The target was an LHH domain-containing protein from bacteria.

Target sequence: MCTIEGTGKLKLDKPVAGDNVGVNLRTQNSREAYLKKQGFQDHHIISDKNKLTKNHELLDESGYNLQSRNNKMFLPTDESLHPTRSIHKGKHTNSVSENLARQMDEVVEHGRANGWKQEQYNDAIRDIVSNERQLLREGSRALNKNKRPWAE

Starting binder sequence: MKKYLRGIIDALSDYLDGDNDKKVAIEEIREVLKLARKNLALSPRLDRRIERFLENIANPKVSKEEVNEKTEEMLAILKKALRKAEAAEAAAQ

Predicted complex (target, then binder):
Amino acid sequence: MCTIEGTGKLKLDKPVAGDNVGVNLRTQNSREAYLKKQGFQDHHIISDKNKLTKNHELLDESGYNLQSRNNKMFLPTDESLHPTRSIHKGKHTNSVSENLARQMDEVVEHGRANGWKQEQYNDAIRDIVSNERQLLREGSRALNKNKRPWAE
Amino acid sequence: MKKYLRGIIDALSDYLDGDNDKKVAIEEIREVLKLARKNLALSPRLDRRIERFLENIANPKVSKEEVNEKTEEMLAILKKALRKAEAAEAAAQ
Repeated sequence: MCTIEGTGKLKLDKPVAGDNVGVNLRTQNSREAYLKKQGFQDHHIISDKNKLTKNHELLDESGYNLQSRNNKMFLPTDESLHPTRSIHKGKHTNSVSENLARQMDEVVEHGRANGWKQEQYNDAIRDIVSNERQLLREGSRALNKNKRPWAE
Repeated sequence: MKKYLRGIIDALSDYLDGDNDKKVAIEEIREVLKLARKNLALSPRLDRRIERFLENIANPKVSKEEVNEKTEEMLAILKKALRKAEAAEAAAQ
């Protein structure tokens, strides 16, 4: 049980102070509010809204939760806010999710052919996310035309 | 430069919040340092301090509690440097 006092509204309005377990600066709601104010967006690496990924069968096979922090990353809305990470400004092109969906299709096909269980599917989807997170971390993945100069 | 300090601060904050693991944070910071060095954006003393910090926390024998403690100390240093850079820009007229 994360917080008994917490509604999301209270955490978003101001940092929790005083005798806190996780210290005020590290609560997720407090940090999210701060970064959004600075011009960052909390990006889903595998989209929870795109029709190709949000209900993909790999999610069922793997038990992977799209809302976990493993699948999320704060990205700047402008290049002046961060030196390396991909820019999250405006609507993403469909090609990013289409690429991820193809990788997810290949994992399911491979897992079926080899009799995989949930744990192996879970490892595979985490590898997909890890590789995409690396591309986002270094700014190589363009989410749309608002991109880093080196993101071909 | 402010954005390089912010980049390092964000990587460490993500780690402390559980958004990524230590290895990922170290890798991201090293990429930020590469760019900062190319652009001469950090003092040599701060650069070396960050480098020593990264080497210290990469040691697998260092406990998670000690990594977190050292990370909080480095964050305090970086946030102080960021505030000074912001104040200097405001005063530069």

All structures were computed, and every binding outcome was a prediction drawn from a modelled interface rather than a measurement.

## Candidate 1: positions 14 and 19

The first candidate changed D to Y at position 14, in helix 1, and D to N at position 19, in the following loop. D14 had formed salt bridges with target R31 and R85, and D19 with target R69. This binder was predicted to underperform the starting sequence, which remained the parent. No reliable complex emerged to explain why, though the bulky tyrosine may have fitted poorly.

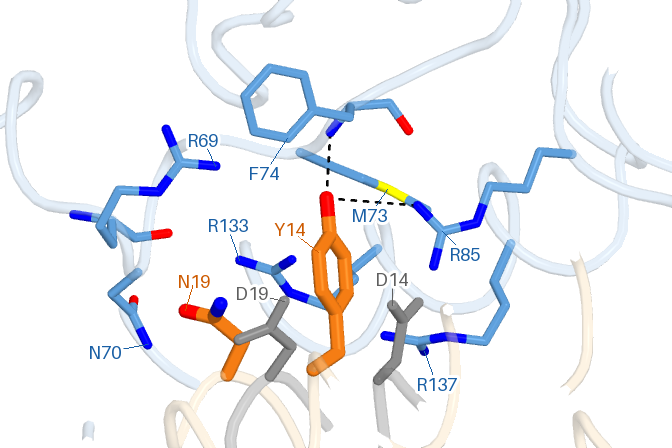
D to Y at position 14 and D to N at position 19 near target R69 and R85, with old side chains gray, new ones orange and target residues blue. Only one of the repeated predictions is pictured each time, with dashes for its possible hydrogen bonds; the discussion ignores those that don't recur across predictions.

## Candidate 2: position 72

E to D at position 72 shortened a helix 4 side chain that had no lasting target contact. In the modelled complex, the variant bound about as favorably as the parent sequence. D72 also made no stable contact, so the target probably sensed little difference. The mutation was not kept.

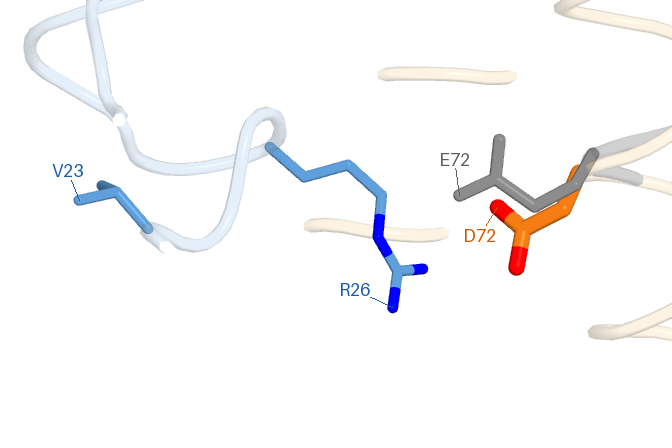
E to D at position 72, with target V23 and R26.

## Candidate 3: positions 6 and 28

R to W at position 6 accompanied E to P at position 28. R6, in helix 1, had hydrogen-bonded to target Q38 and rested against F40; E28, in helix 2, had paired with target R85 and touched R137. Together the mutations greatly weakened predicted binding and were discarded. The binder could not be placed with confidence. Proline may have distorted helix 2 while removing a salt bridge, although the large tryptophan could also have contributed.

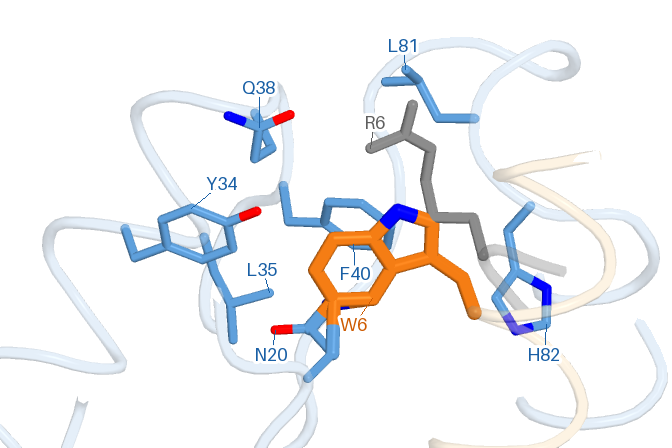
R to W at position 6, with target Q38, F40 and L81.

## Candidate 4: positions 32 and 72

V to I at position 32 was paired with E to K at position 72. V32, in helix 2, had lain against target P83, whereas E72 had no regular partner. The prediction: a worse binder, leaving the parent sequence unchanged. Without a dependable structure, the cause could have been the added bulk, the charge reversal or both.

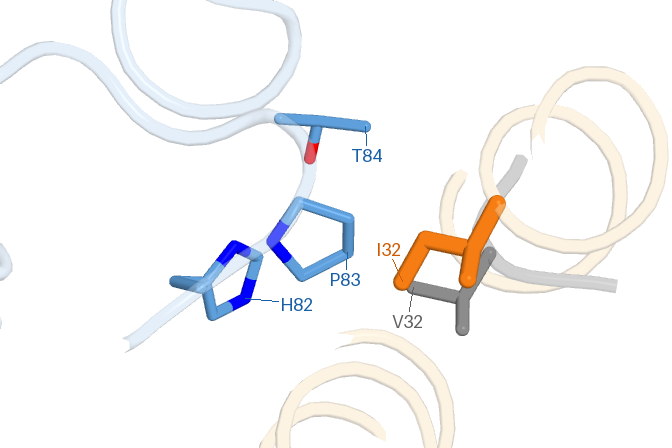
V to I at position 32, with target H82, P83 and T84.

## Candidate 5: position 16

L to Y at position 16 replaced a helix 1 residue with no persistent hold on the target. The binder with tyrosine was predicted to fall far short of the parent sequence, and leucine stayed. No trustworthy pose was obtained, so contacts offered no explanation. The larger ring may have disturbed the binder's own packing or obstructed its approach.

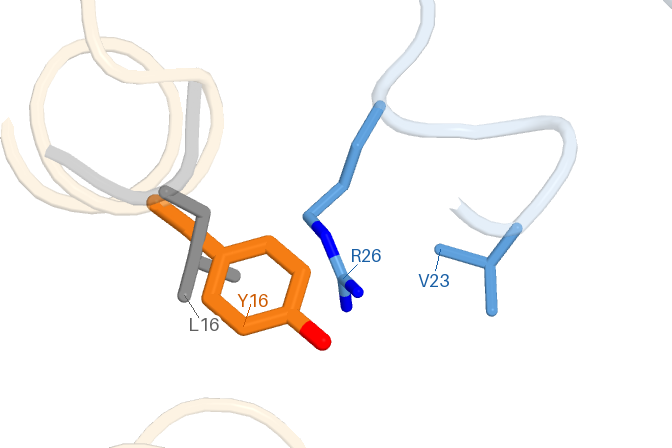
L to Y at position 16, overlaid on the parent's pose, with target V23 and R26.

## Candidate 6: positions 32 and 79

V to I at position 32 returned, now with K to D at position 79 in helix 4. V32 had touched target P83, and K79 had lacked a stable contact. In the computed complex, this variant bound about as well as the parent sequence and was set aside. I32 still met target P83, while D79 only grazed target G22 and V23. Either both mutations mattered little or their effects cancelled.

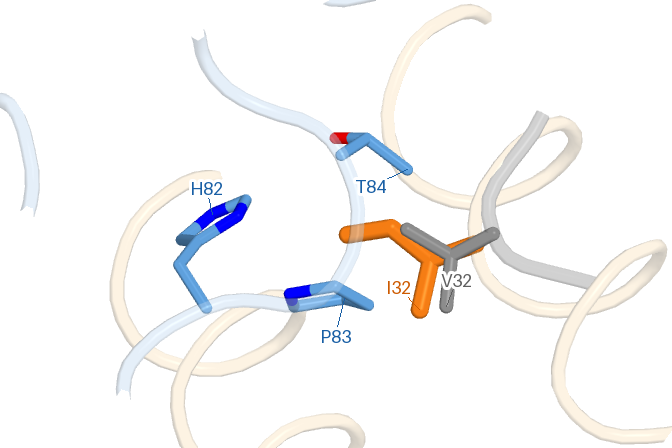
V to I at position 32, beside target H82, P83 and T84.

## Candidate 7: positions 19 and 79

D to S at position 19 was combined with K to D at position 79. D19 had formed a salt bridge with target R69; K79 had no steady partner. The pair greatly improved predicted binding, and this candidate became the parent sequence. The binder shifted, with S19 hydrogen-bonding to the backbone of target R69 and D79 resting on target V21. The new seating may have produced the gain, but this comparison could not credit either mutation alone.

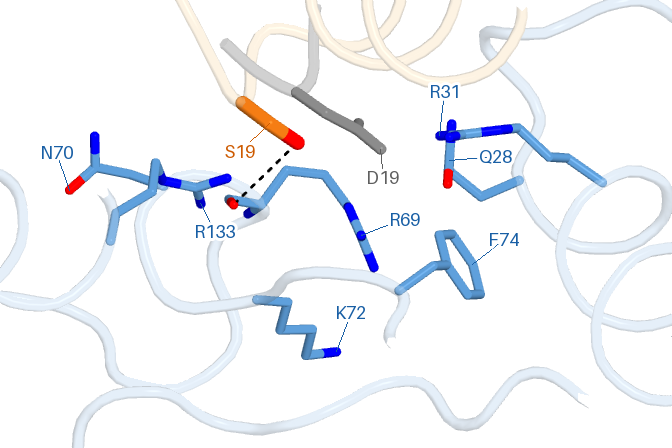
D to S at position 19, with target R69, N70 and K72.

## Candidate 8: position 20

N to V at position 20 altered a loop residue that had only brushed target R133. The computed result: a better binder, carried forward as the parent sequence. V20 packed against target R133, plausibly because valine suited the hydrocarbon portion of arginine. Binder S19 gained a backbone hydrogen bond to target N70, while target R137 gained a salt bridge with binder E27 and lost its packing with binder V24.

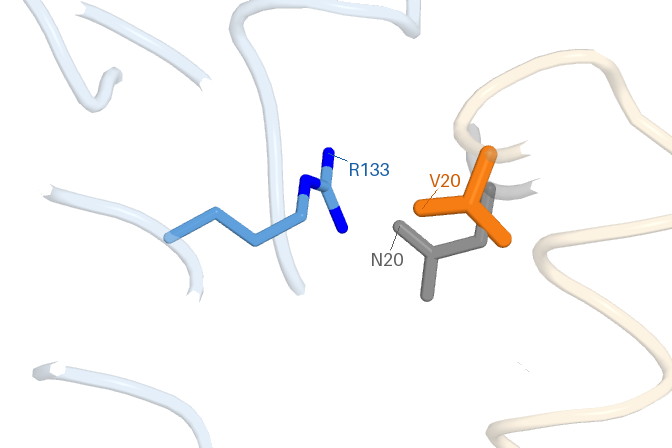
N to V at position 20, with target R133.

## Candidate 9: positions 10 and 13

Helix 1 received D to V at position 10 and S to L at position 13. D10 had made glancing contacts with target R31, L35, F40, H82 and R85, and S13 had leaned on target R31. The binder with both mutations was predicted to outbind the parent sequence and replaced it.

V10 packed against target L35, F40 and R85, and L13 against target L25, R31 and L35. The pose moved, bringing binder K3 and R6 onto target L81 and binder I9 onto target Y34, while the salt bridge from binder D14 to target R31 was among the contacts lost. Better coverage of a largely nonpolar patch probably explained the joint gain.

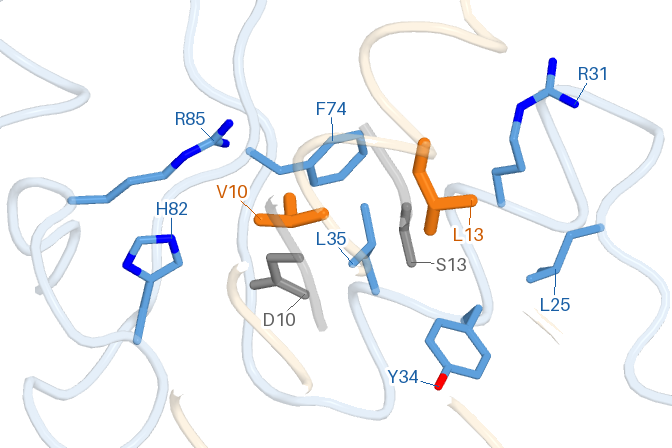
D to V at position 10 and S to L at position 13, with target L25, R31, L35 and R85.

## Candidate 10: position 19

S to D at position 19 restored the original residue where serine had touched target R69 and hydrogen-bonded to its backbone. As modelled, the variant bound about as favorably as the parent sequence, which retained S19. D19 formed a salt bridge with target R69, but bridges elsewhere to target R133 and R137 disappeared, perhaps offsetting it. This hinted that D79 had contributed to candidate 7's gain, although the surrounding sequence had since changed.

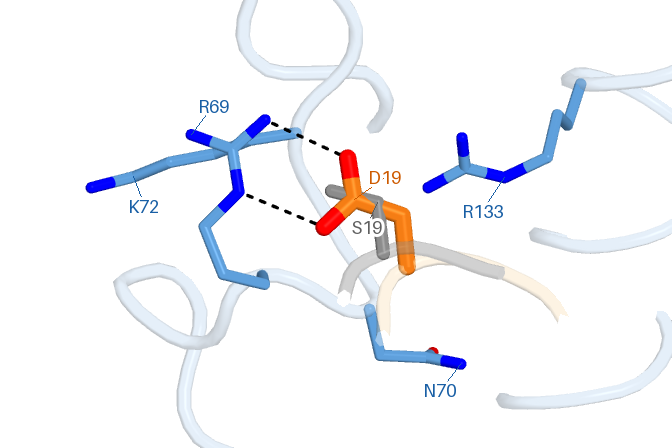
S to D at position 19, with target R69, N70 and R133.

## Candidate 11: position 3

K to L at position 3 removed a charge early in helix 1, where lysine had lain against target L81, H82 and P83. The mutation had essentially no effect on predicted binding and was dropped. L3 still touched target H82 and P83, suggesting that this contact did not require a charge.

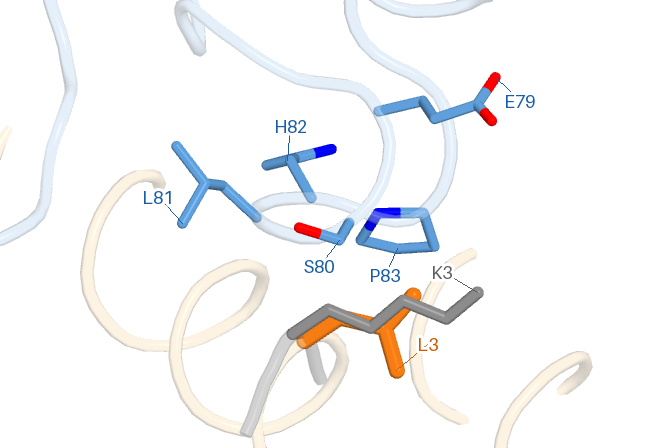
K to L at position 3, with target L81, H82 and P83.

## Candidate 12: position 24

V to E at position 24 changed a helix 2 residue that by then only skimmed target R137. The prediction: no appreciable change in binding, so valine remained. E24 formed a salt bridge with target R137 as binder E27 lost its own, apparently exchanging one acidic partner for another.

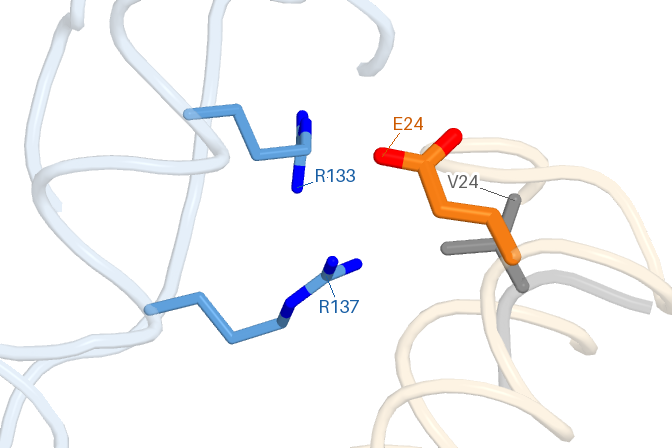
V to E at position 24, with target R133 and R137.

## Candidate 13: positions 6 and 14

R to S at position 6 came with D to G at position 14. R6 had contacted target Q38, F40 and L81, and D14 had bridged to target R85 and R133. This binder was predicted to roughly match the parent sequence and was not adopted. S6 preserved the hydrogen bond to target Q38 and the packing against F40, while G14 made no lasting contact. Binder D17 moved from target R31 to R69, and binder L13 reached target Y34. Such adjustments may have compensated for the lost salt bridges.

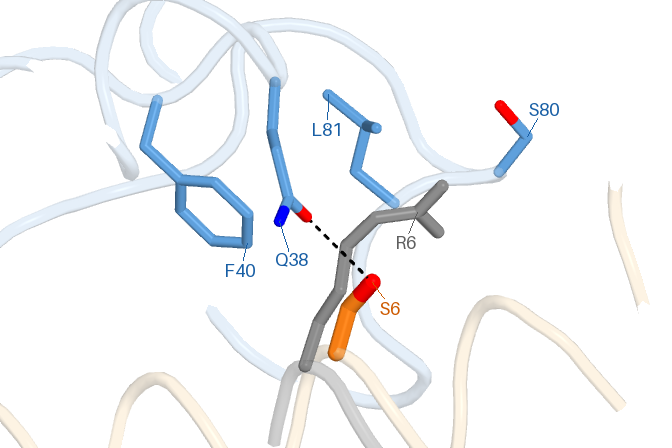
R to S at position 6, with target Q38, F40 and L81.

## Candidate 14: positions 6 and 45

R to L at position 6 was joined by R to K at position 45. R6 had hydrogen-bonded to target Q38 and touched F40 and L81; binder R45, in helix 3, had no consistent target contact. In the model, the variant bound about as favorably as the parent sequence, and neither mutation was retained. L6 touched the same target residues without the hydrogen bond, K45 stayed unengaged, and binder L13 lost contact with target L25. Packing alone seemed sufficient at position 6.

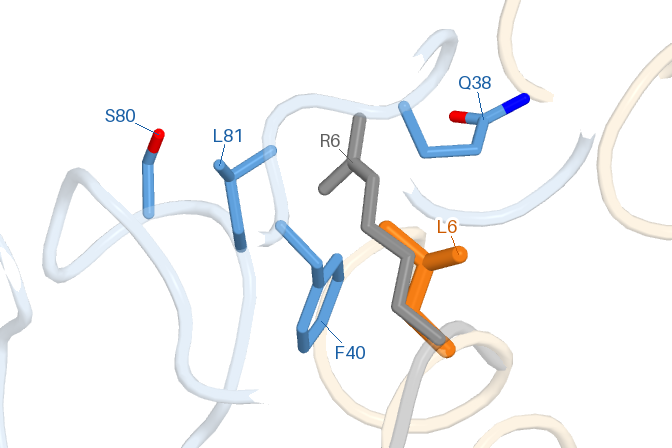
R to L at position 6, with target Q38, F40 and L81.

## Candidate 15: positions 10 and 86

V to Q at position 10 accompanied E to S at position 86. V10 had nestled against target L35, F40 and R85, while E86, in helix 4, had scarcely reached target Q38. The mutations weakened predicted binding and were rejected. Q10 kept valine's neighbors, touched target F74, and hydrogen-bonded to that residue's backbone and to target R85. S86 made no stable contact, and binder K3 lost target L81. Burying a polar amide may have cost more than its hydrogen bonds repaid, though an effect of S86 could not be excluded.

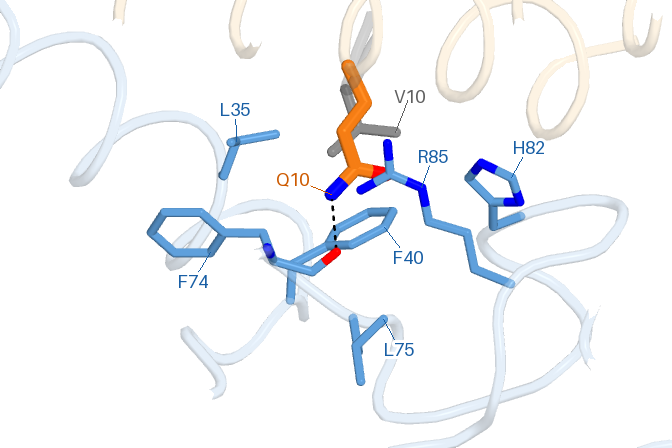
V to Q at position 10, with target L35, F40, F74 and R85.

## What the predictions favored

Candidate 9 was the best overall, predicted to bind far better than the start. It carried V10, L13, S19, V20 and D79.

Final sequence: MKKYLRGIIVALLDYLDGSVDKKVAIEEIREVLKLARKNLALSPRLDRRIERFLENIANPKVSKEEVNEKTEEMLAILDKALRKAEAAEAAAQ

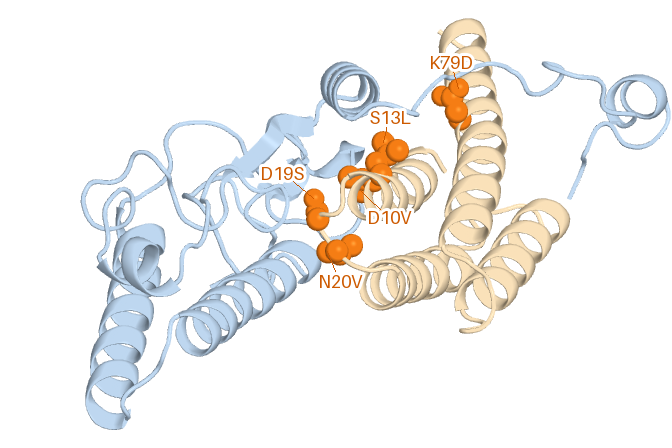
The final complex, with the target pale blue, the binder pale orange and the mutated side chains as orange spheres.

The predictions favored a nonpolar center on binder helix 1, with V10 and L13 together covering target L25, L35 and F40. In the loop, they favored valine at position 20 against target R133 and accepted serine or aspartate at position 19 beside target R69. Binder D79, never tested alone, ended up against target V23 and hydrogen-bonded to target Y34, while binder K3, Y4 and V32 gathered around target P83.

Acidic binder residues at positions 14, 17, 27, 28 and 31 met the target's arginines, although some salt bridges appeared replaceable. Position 3 tolerated lysine or leucine, and position 6 arginine, serine or leucine. The clearest substitution to avoid was tyrosine at position 16. Tyrosine at 14, tryptophan at 6, proline at 28, lysine at 72 and glutamine at 10 were also suspect, but each appeared only in a disfavored pair.